# Shaping a nanobody against a YCII-related domain

The starting design was a 116-residue nanobody, modelled against a helical stretch of a YCII-related domain-containing protein from Actinomycetes.

Target sequence: MFAVELAFAPAPERLAARPAHRETLARLHADGHLAAAGPWADDTGALLLFTVDRARLDEILHEDPYYYRTPGVAVRSVREWTPVVGPAPISPAPPPGAGVPSPPTPR

Starting nanobody: QVQLQESGGGLVQAGGSLRLSCAASGNISSDTLLGWYRQAPGKEREFVAGILGGVTFYADSVKGRFTISRDNAKNTVYLQMNSLKPEDTAVYYCAALPRGEPADYWGQGTQVTVSS

Predicted structure:
């Protein structure tokens, strides 16, 4: 999995772009490419958890204008991680006997 | 909860004008973007104009032709659309996009058709 962390600066362009970005996230989630996404409680950034390989992740991050072409959004980090417990699987091959974490906070 | 209701759409000749209105019910924070989006057939919804904390901003395709304004007393947002072109033909949606909330709020949409 890849954890993508965003940082937000005050820019109305970020809010204006948010609906299209959230529609893209909903499609990625339905397709099993995104496990969870949402802003921090103080709205200073967001965390996104992708279930794709790095090549597909790089395509996703460049296709959606939110990450690199939207004022007020910066990609703070992209890190691979291996969950020992995870959210409910929505991928084609769920792990045997996997625990189900609390539902993630939306967007 | 915010509820939004658009009015003022219709058919107009190219070069003409329309004024859209969006009445908002409920409390709207100063951190909420109020704005207009549009969706033409076969296209994705796109940003048109917004107002946040008294600051207005516009998509490049409408700058100089469209003006957004707000009547705080009536809790109503207006879009004055001048010099309309056939490519402005779309369903226009009013939106309220609060900062720090998970939900965005949308009106039902109003059709704008610009004939050549």
């Amino acid at each position: 999995m890849f954890a993508v962390e965003l940082a937000f600066a005050p820019a109305p362009e970020r809010l204006a772009a948010r609906p299209a970005h959230r529609e893209t996230l909903a499609r990625l989630h339905a397709d099993g490419h995104l496990a969870a996404a949402g802003p921090w409680a103080d709205d200073t950034g967001a965390l996104l958890l992708f279930t794709v390989d790095r090549a597909r992740l790089d395509e996703i991050l460049h296709e959606d204008p939110y990450y690199y072409r939207t004022p007020g959004v910066a990609v703070r980090s992209v890190r691979e991680w291996t969950p020992v417990v995870g959210p409910a699987p929505i991928s084609p091959a769920p792990p045997p006997g996997a625990g189900v974490p609390s539902p993630p906070t939306p967007r | 909860q915010v509820q939004l209701q658009e009015s003022g759409g219709g058919l107009v000749q190219a070069g003409g004008s329309l004024r859209l209105s969006c009445a908002a019910s409920g409390n709207i924070s100063s951190d909420t973007l109020l704005g207009w989006y549009r969706q033409a057939p076969g296209k994705e919804r796109e940003f048109v104009a917004g107002i946040l904390g008294g600051v207005t901003f516009y998509a490049d395709s409408v700058k100089g032709r469209f003006t957004i304004s707000r009547d705080n007393a009536k809790n109503t947002v207006y879009l004055q659309m001048n010099s309309l072109k056939p490519e402005d033909t779309a369903v226009y949606y009013c939106a309220a996009l609060p900062r720090g909330e998970p939900a965005d709020y949308w009106g039902q949409g109003t059709q704008v058709t610009v004939s050549s």

All structures and binding outcomes described here came from computation, and none was measured. Residues are numbered sequentially along each chain, not by an antibody scheme.

The nanobody used its three binding loops (CDRs) and its framework. Leu33 in CDR1, Leu52 and Phe57 in CDR2, and framework Phe47 covered the target's nonpolar Pro12, Leu15 and Ala16. The binder's Tyr37, Leu97 and Trp106 gathered around target Pro19, while CDR3 made polar contacts with target Arg18, Arg22 and Asp43. Each mutant was built from, and compared with, the best design up to that point, called the current lead.

## The polar contacts of CDR3

The first mutant had tryptophan in place of Asp104, which formed salt bridges with target Arg18 and Arg22. Predicted affinity decreased, and the starting design was kept. No reliable bound arrangement emerged, probably because a bulky, neutral ring could not replace a carboxylate beside the positively charged arginines.

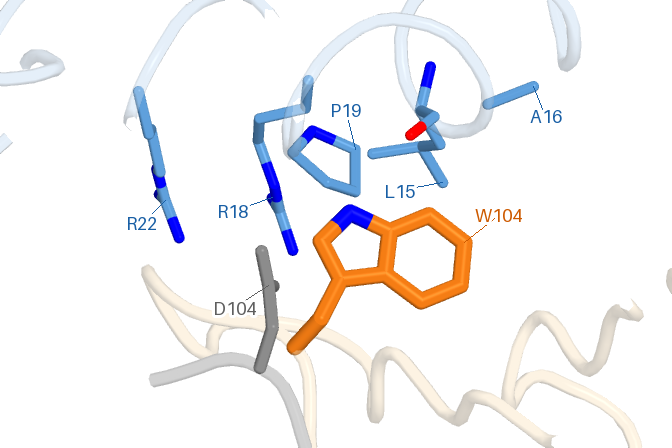
Tryptophan (orange) in place of Asp104 (gray), overlaid on the earlier pose, with target residues including Arg18 and Arg22 in blue. Only one of the repeated predictions is pictured each time, with dashes for its possible hydrogen bonds; the text counts only contacts that most of the models share.

Leucine was next tried in place of Arg99, which lay against target Asp43 and formed a salt bridge with it. The result was a decrease in predicted affinity. The mutant could not be placed with confidence, so loss of the charge pairing was only a plausible explanation.

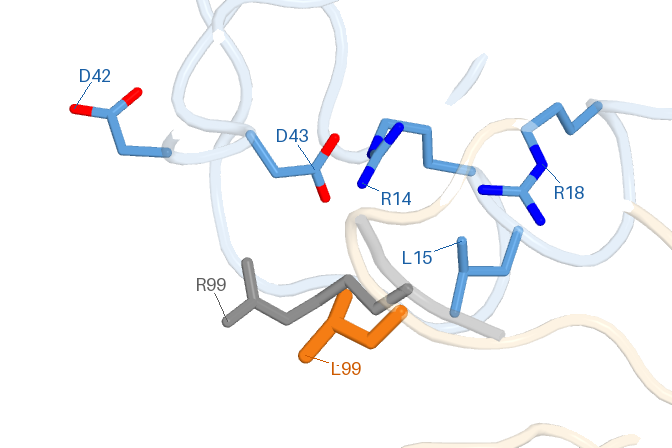
Leucine in place of Arg99, overlaid on the earlier pose, with target Arg14, Leu15, Arg18 and Asp43.

Another mutant carried leucine in place of Pro102, whose backbone hydrogen-bonded to target Arg22. Predicted affinity increased, making this the current lead. Leu102 kept the hydrogen bond and reached target Pro39, while the backbone of binder Arg99 gained a hydrogen bond to target Arg18. Leucine probably added nonpolar contact, and removing proline's rigid ring may have let the loop settle differently.

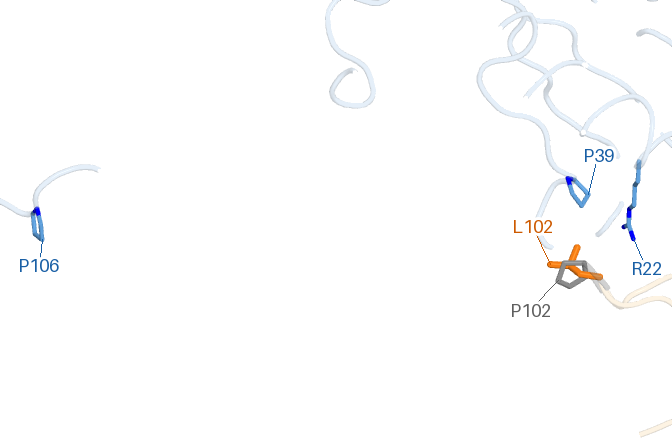
Leucine in place of Pro102, with target Arg22 and Pro39.

## CDR1 and CDR3 around target Leu15

In CDR1, valine went in place of Leu33, which rested on target Leu15 and Ala16. Predicted affinity decreased sharply, and no dependable complex was found. Valine is shorter and branches closer to the backbone, so it may have fallen short of this nonpolar patch.

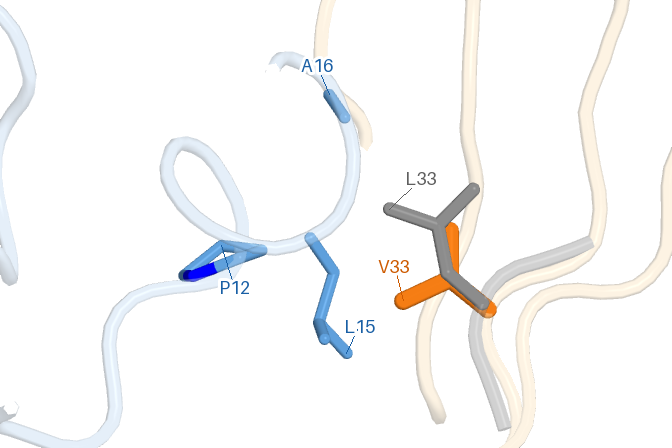
Valine in place of Leu33, overlaid on the earlier pose, with target Pro12, Leu15 and Ala16.

A triple mutant had alanine in place of Leu33, glycine in place of Leu97 and threonine in place of Arg99. Leu33 touched target Leu15 and Ala16, and Leu97 touched target Pro19. Arg99 now lay against target Leu15, near the like charge of target Arg14, with its backbone bonded to target Arg18. A large decrease in predicted affinity followed. The binding geometry was uncertain, but trimming both leucines presumably removed much hydrophobic contact.

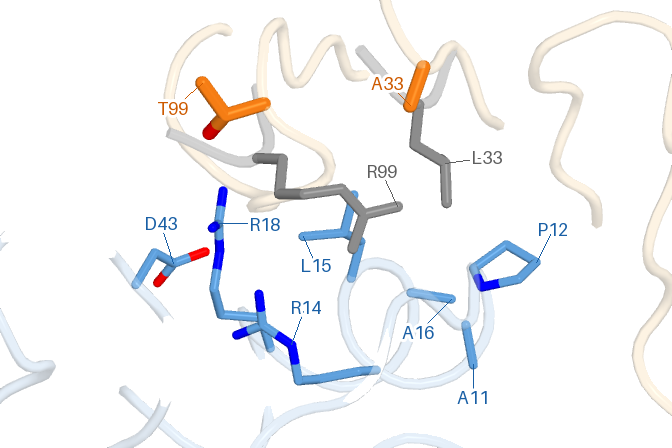
Threonine in place of Arg99 and alanine in place of Leu33, overlaid on the earlier pose, with target Arg14, Leu15 and Ala16.

The next combination put phenylalanine in place of Leu33, isoleucine in place of Arg99 and glutamine in place of Asp104. The first two positions contacted target Leu15, and the aspartate paired with target Arg18 and Arg22. Predicted affinity decreased greatly, leaving no trustworthy model of the complex. Crowding at position 33 and loss of the negative charge could both have contributed.

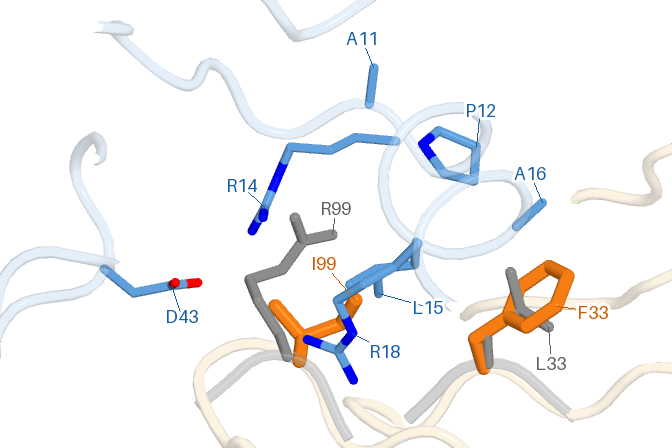
Isoleucine in place of Arg99 and phenylalanine in place of Leu33, overlaid on the earlier pose, with target Leu15, Ala16 and Arg18.

Isoleucine in place of Leu33 was then combined with serine in place of Leu97 and glutamate in place of Leu102. On the target, these leucines covered Leu15 and Ala16, Pro19, and Pro39, respectively. There was a steep decrease in predicted affinity, and the nanobody's position was unresolved. Polar side chains likely suited the proline rings poorly, although no single substitution could be blamed.

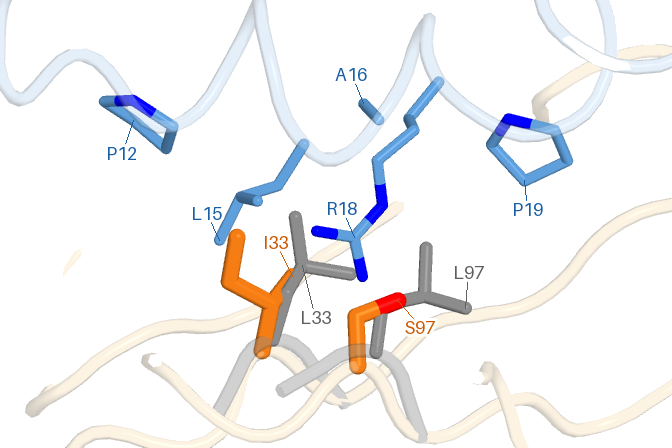
Isoleucine in place of Leu33 and serine in place of Leu97, overlaid on the earlier pose, with target Leu15, Ala16 and Pro19.

Phenylalanine in place of Leu33 was also tested alone, at the contact with target Leu15 and Ala16. Predicted affinity again decreased sharply, with no convincing fit. Since both the smaller valine and the larger phenylalanine fared badly, the site appeared to need leucine's shape as well as its hydrophobicity.

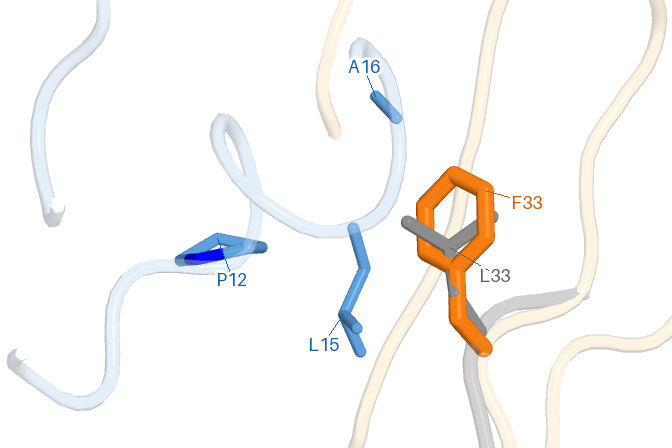
Phenylalanine in place of Leu33, overlaid on the earlier pose, with target Pro12, Leu15 and Ala16.

## CDR2 beside target Pro12

The current lead, still altered only at position 102, received tryptophan in place of Phe57, whose ring lay on target Pro12 and Ala16. This decreased predicted affinity. Trp57 retained only the Pro12 contact, and a salt bridge between framework Arg45 and target Glu23 disappeared. The larger ring may have shifted how the nanobody sat.

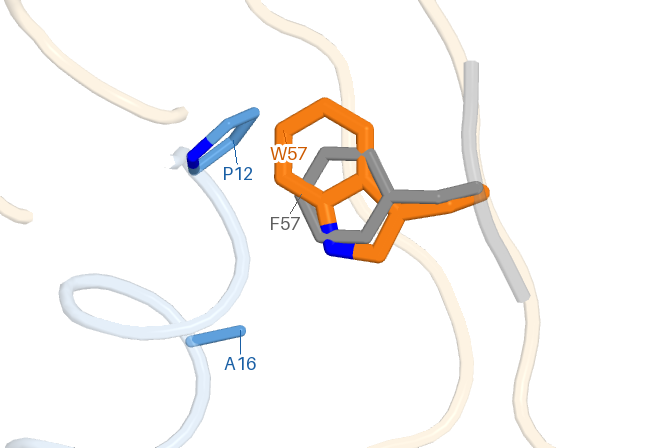
Tryptophan in place of Phe57, with target Pro12 and Ala16.

Isoleucine in place of Phe57 altered the same contact with target Pro12 and Ala16. Predicted affinity increased greatly, and the mutant became the current lead. Ile57 sat against target Pro12 and Glu13. Tryptophan had also given up the Ala16 contact, so that loss could not explain the difference. A compact, branched side chain probably fitted this end of the helix better than an aromatic ring.

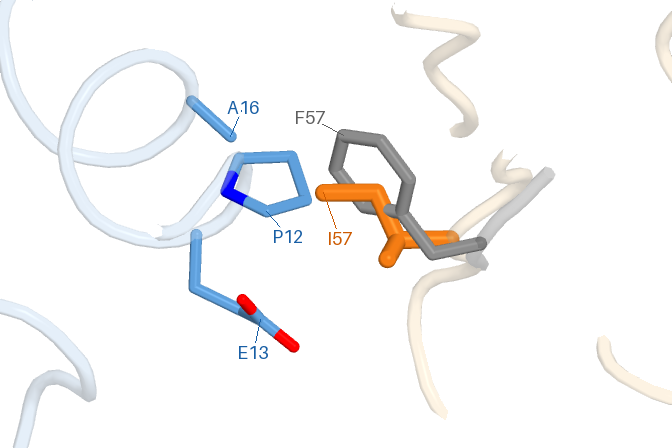
Isoleucine in place of Phe57, with target Pro12, Glu13 and Ala16.

## The loops along the target's helical face

Within CDR3, one mutant combined isoleucine in place of Leu97, alanine in place of Arg99 and serine in place of Ala103. Leu97 touched target Pro19, and Ala103 had no lasting contact. Arg99 met target Leu15 and Arg18 and again paired with target Asp43, but remained near target Arg14. Predicted affinity increased, and all three substitutions were carried forward.

Ile97 spanned target Leu15 and Pro19, Ala99 kept only the Leu15 contact, and Ser103 grazed target Arg18. Binder Leu33 also reached target Pro12. Better nonpolar packing and relief of charge repulsion may have outweighed the lost polar contacts, though the individual contributions were not separated.

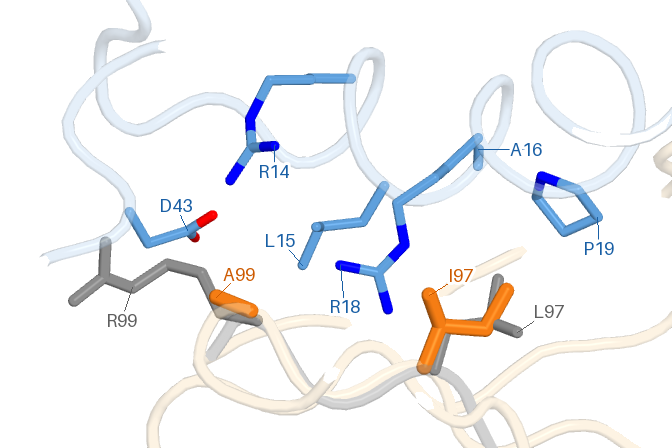
Alanine in place of Arg99 and isoleucine in place of Leu97, with target Arg14, Leu15, Pro19 and Asp43.

Histidine was then put in place of Asp104, whose salt bridge now involved only target Arg18. The decrease in predicted affinity was large, and no binding mode could be assigned confidently. Histidine is mostly uncharged at neutral pH and was presumably a poor partner for the arginine.

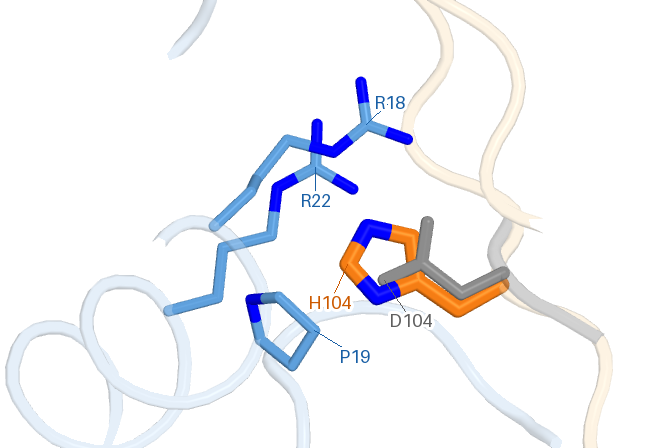
Histidine in place of Asp104, overlaid on the earlier pose, with target Arg18, Pro19 and Arg22.

Another mutant had methionine in place of Leu33, isoleucine in place of Leu52 and leucine in place of Ile97. Leu33 covered target Pro12, Leu15 and Ala16, Leu52 met target Pro12, and Ile97 bridged target Leu15 and Pro19. Predicted affinity decreased. Positions 33 and 52 kept their partners, but Leu97 missed target Leu15. That loss was a possible cause, although the other substitutions may also have mattered.

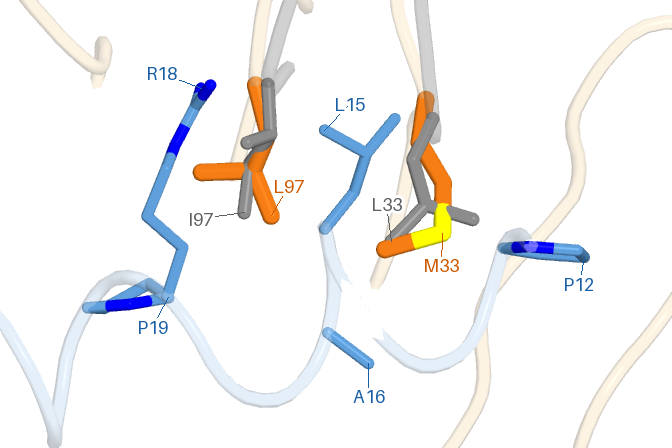
Methionine in place of Leu33 and leucine in place of Ile97, with target Pro12, Leu15, Ala16 and Pro19.

## CDR3 near target Arg18 and Pro39

Threonine was introduced in place of Ser103, which only brushed target Arg18. Predicted affinity was essentially unchanged, so the current lead kept serine. Thr103 made no persistent contact, suggesting that this side chain contributed little to the interface.

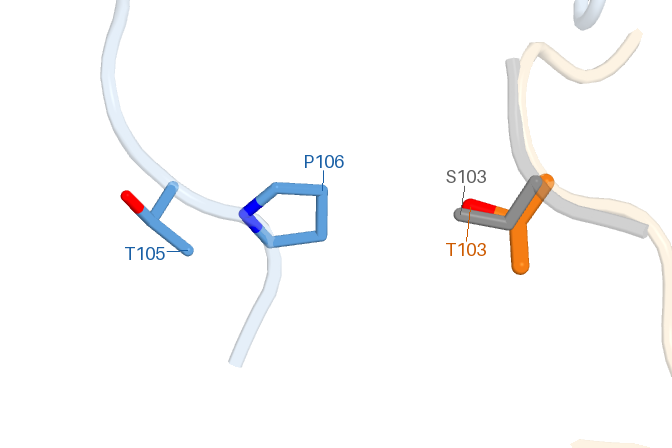
Threonine in place of Ser103, with target Thr105 and Pro106.

Isoleucine in place of both Leu33 and Leu102 was accompanied by glutamine in place of Asp104. The original residues contacted the target's Leu15 patch, Pro39 and Arg22, and Arg18, respectively. Predicted affinity decreased steeply, and the complex was poorly defined. Glutamine can hydrogen-bond but lacks the charge for a salt bridge, and the altered branching of either isoleucine may have added to the damage.

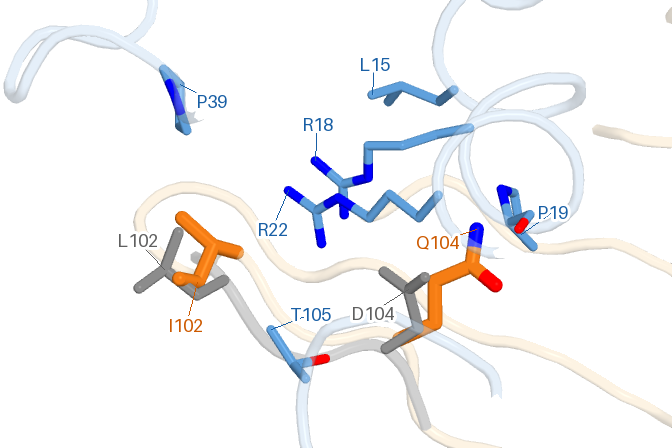
Isoleucine in place of Leu102 and glutamine in place of Asp104, overlaid on the earlier pose, with target Arg18, Arg22 and Pro39.

A further mutant carried leucine in place of Asp31, isoleucine in place of Leu102 and glutamate in place of Asp104. Asp31, in CDR1, skimmed target Leu15, Leu102 met target Pro39 and Arg22, and Asp104 paired with target Arg18. Predicted affinity showed a large decrease, and the placement was unreliable. Keeping a negative charge at position 104 was therefore insufficient in this combination. Glutamate's extra length or either other substitution could have been responsible.

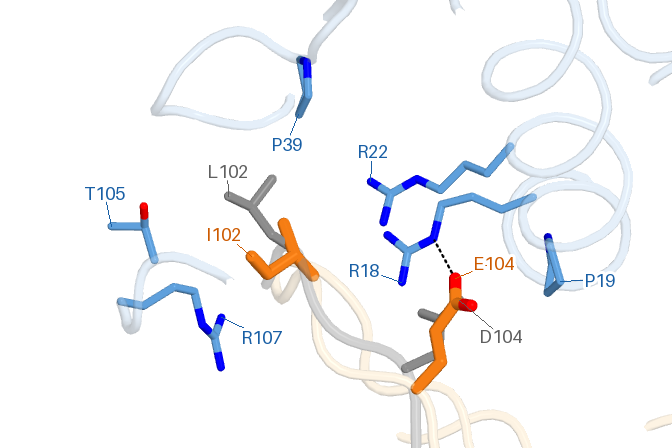
Glutamate in place of Asp104 and isoleucine in place of Leu102, with target Arg18, Arg22 and Pro39.

## The interface as a whole

The best design carried Ile57, Ile97, Ala99, Leu102 and Ser103. Its predicted affinity was far higher than that of the starting nanobody, and its interface was modelled with confidence.

Final nanobody: QVQLQESGGGLVQAGGSLRLSCAASGNISSDTLLGWYRQAPGKEREFVAGILGGVTIYADSVKGRFTISRDNAKNTVYLQMNSLKPEDTAVYYCAAIPAGELSDYWGQGTQVTVSS

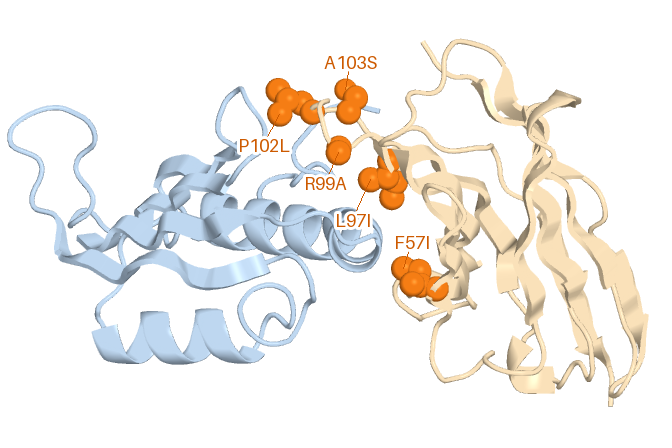
The final complex, with the target pale blue, the binder pale orange and side chains that differ from the start as orange spheres.

The predictions favored closely fitted aliphatic side chains over the target's Pro12, Leu15, Ala16 and Pro19. In the binder, this meant leucine at 33, isoleucine at 57 and, as part of a combined change, isoleucine at 97 with alanine at 99. Arginine at 99 was dispensable in that setting, although leucine there had lowered predicted affinity in the starting design. Leucine at 102 extended the nonpolar contact to target Pro39.

The favored polar anchor was binder Asp104 opposite target Arg18, accompanied by CDR3 backbone hydrogen bonds to target Arg18 and Arg22. Framework Tyr37, Arg45, Phe47 and Trp106 completed the modelled interface but were never varied. The predictions argued against valine or phenylalanine at 33, aromatic bulk at 57 and removal of the charge at 104. Less directly, through combined substitutions, they also discouraged tiny or polar residues at 97.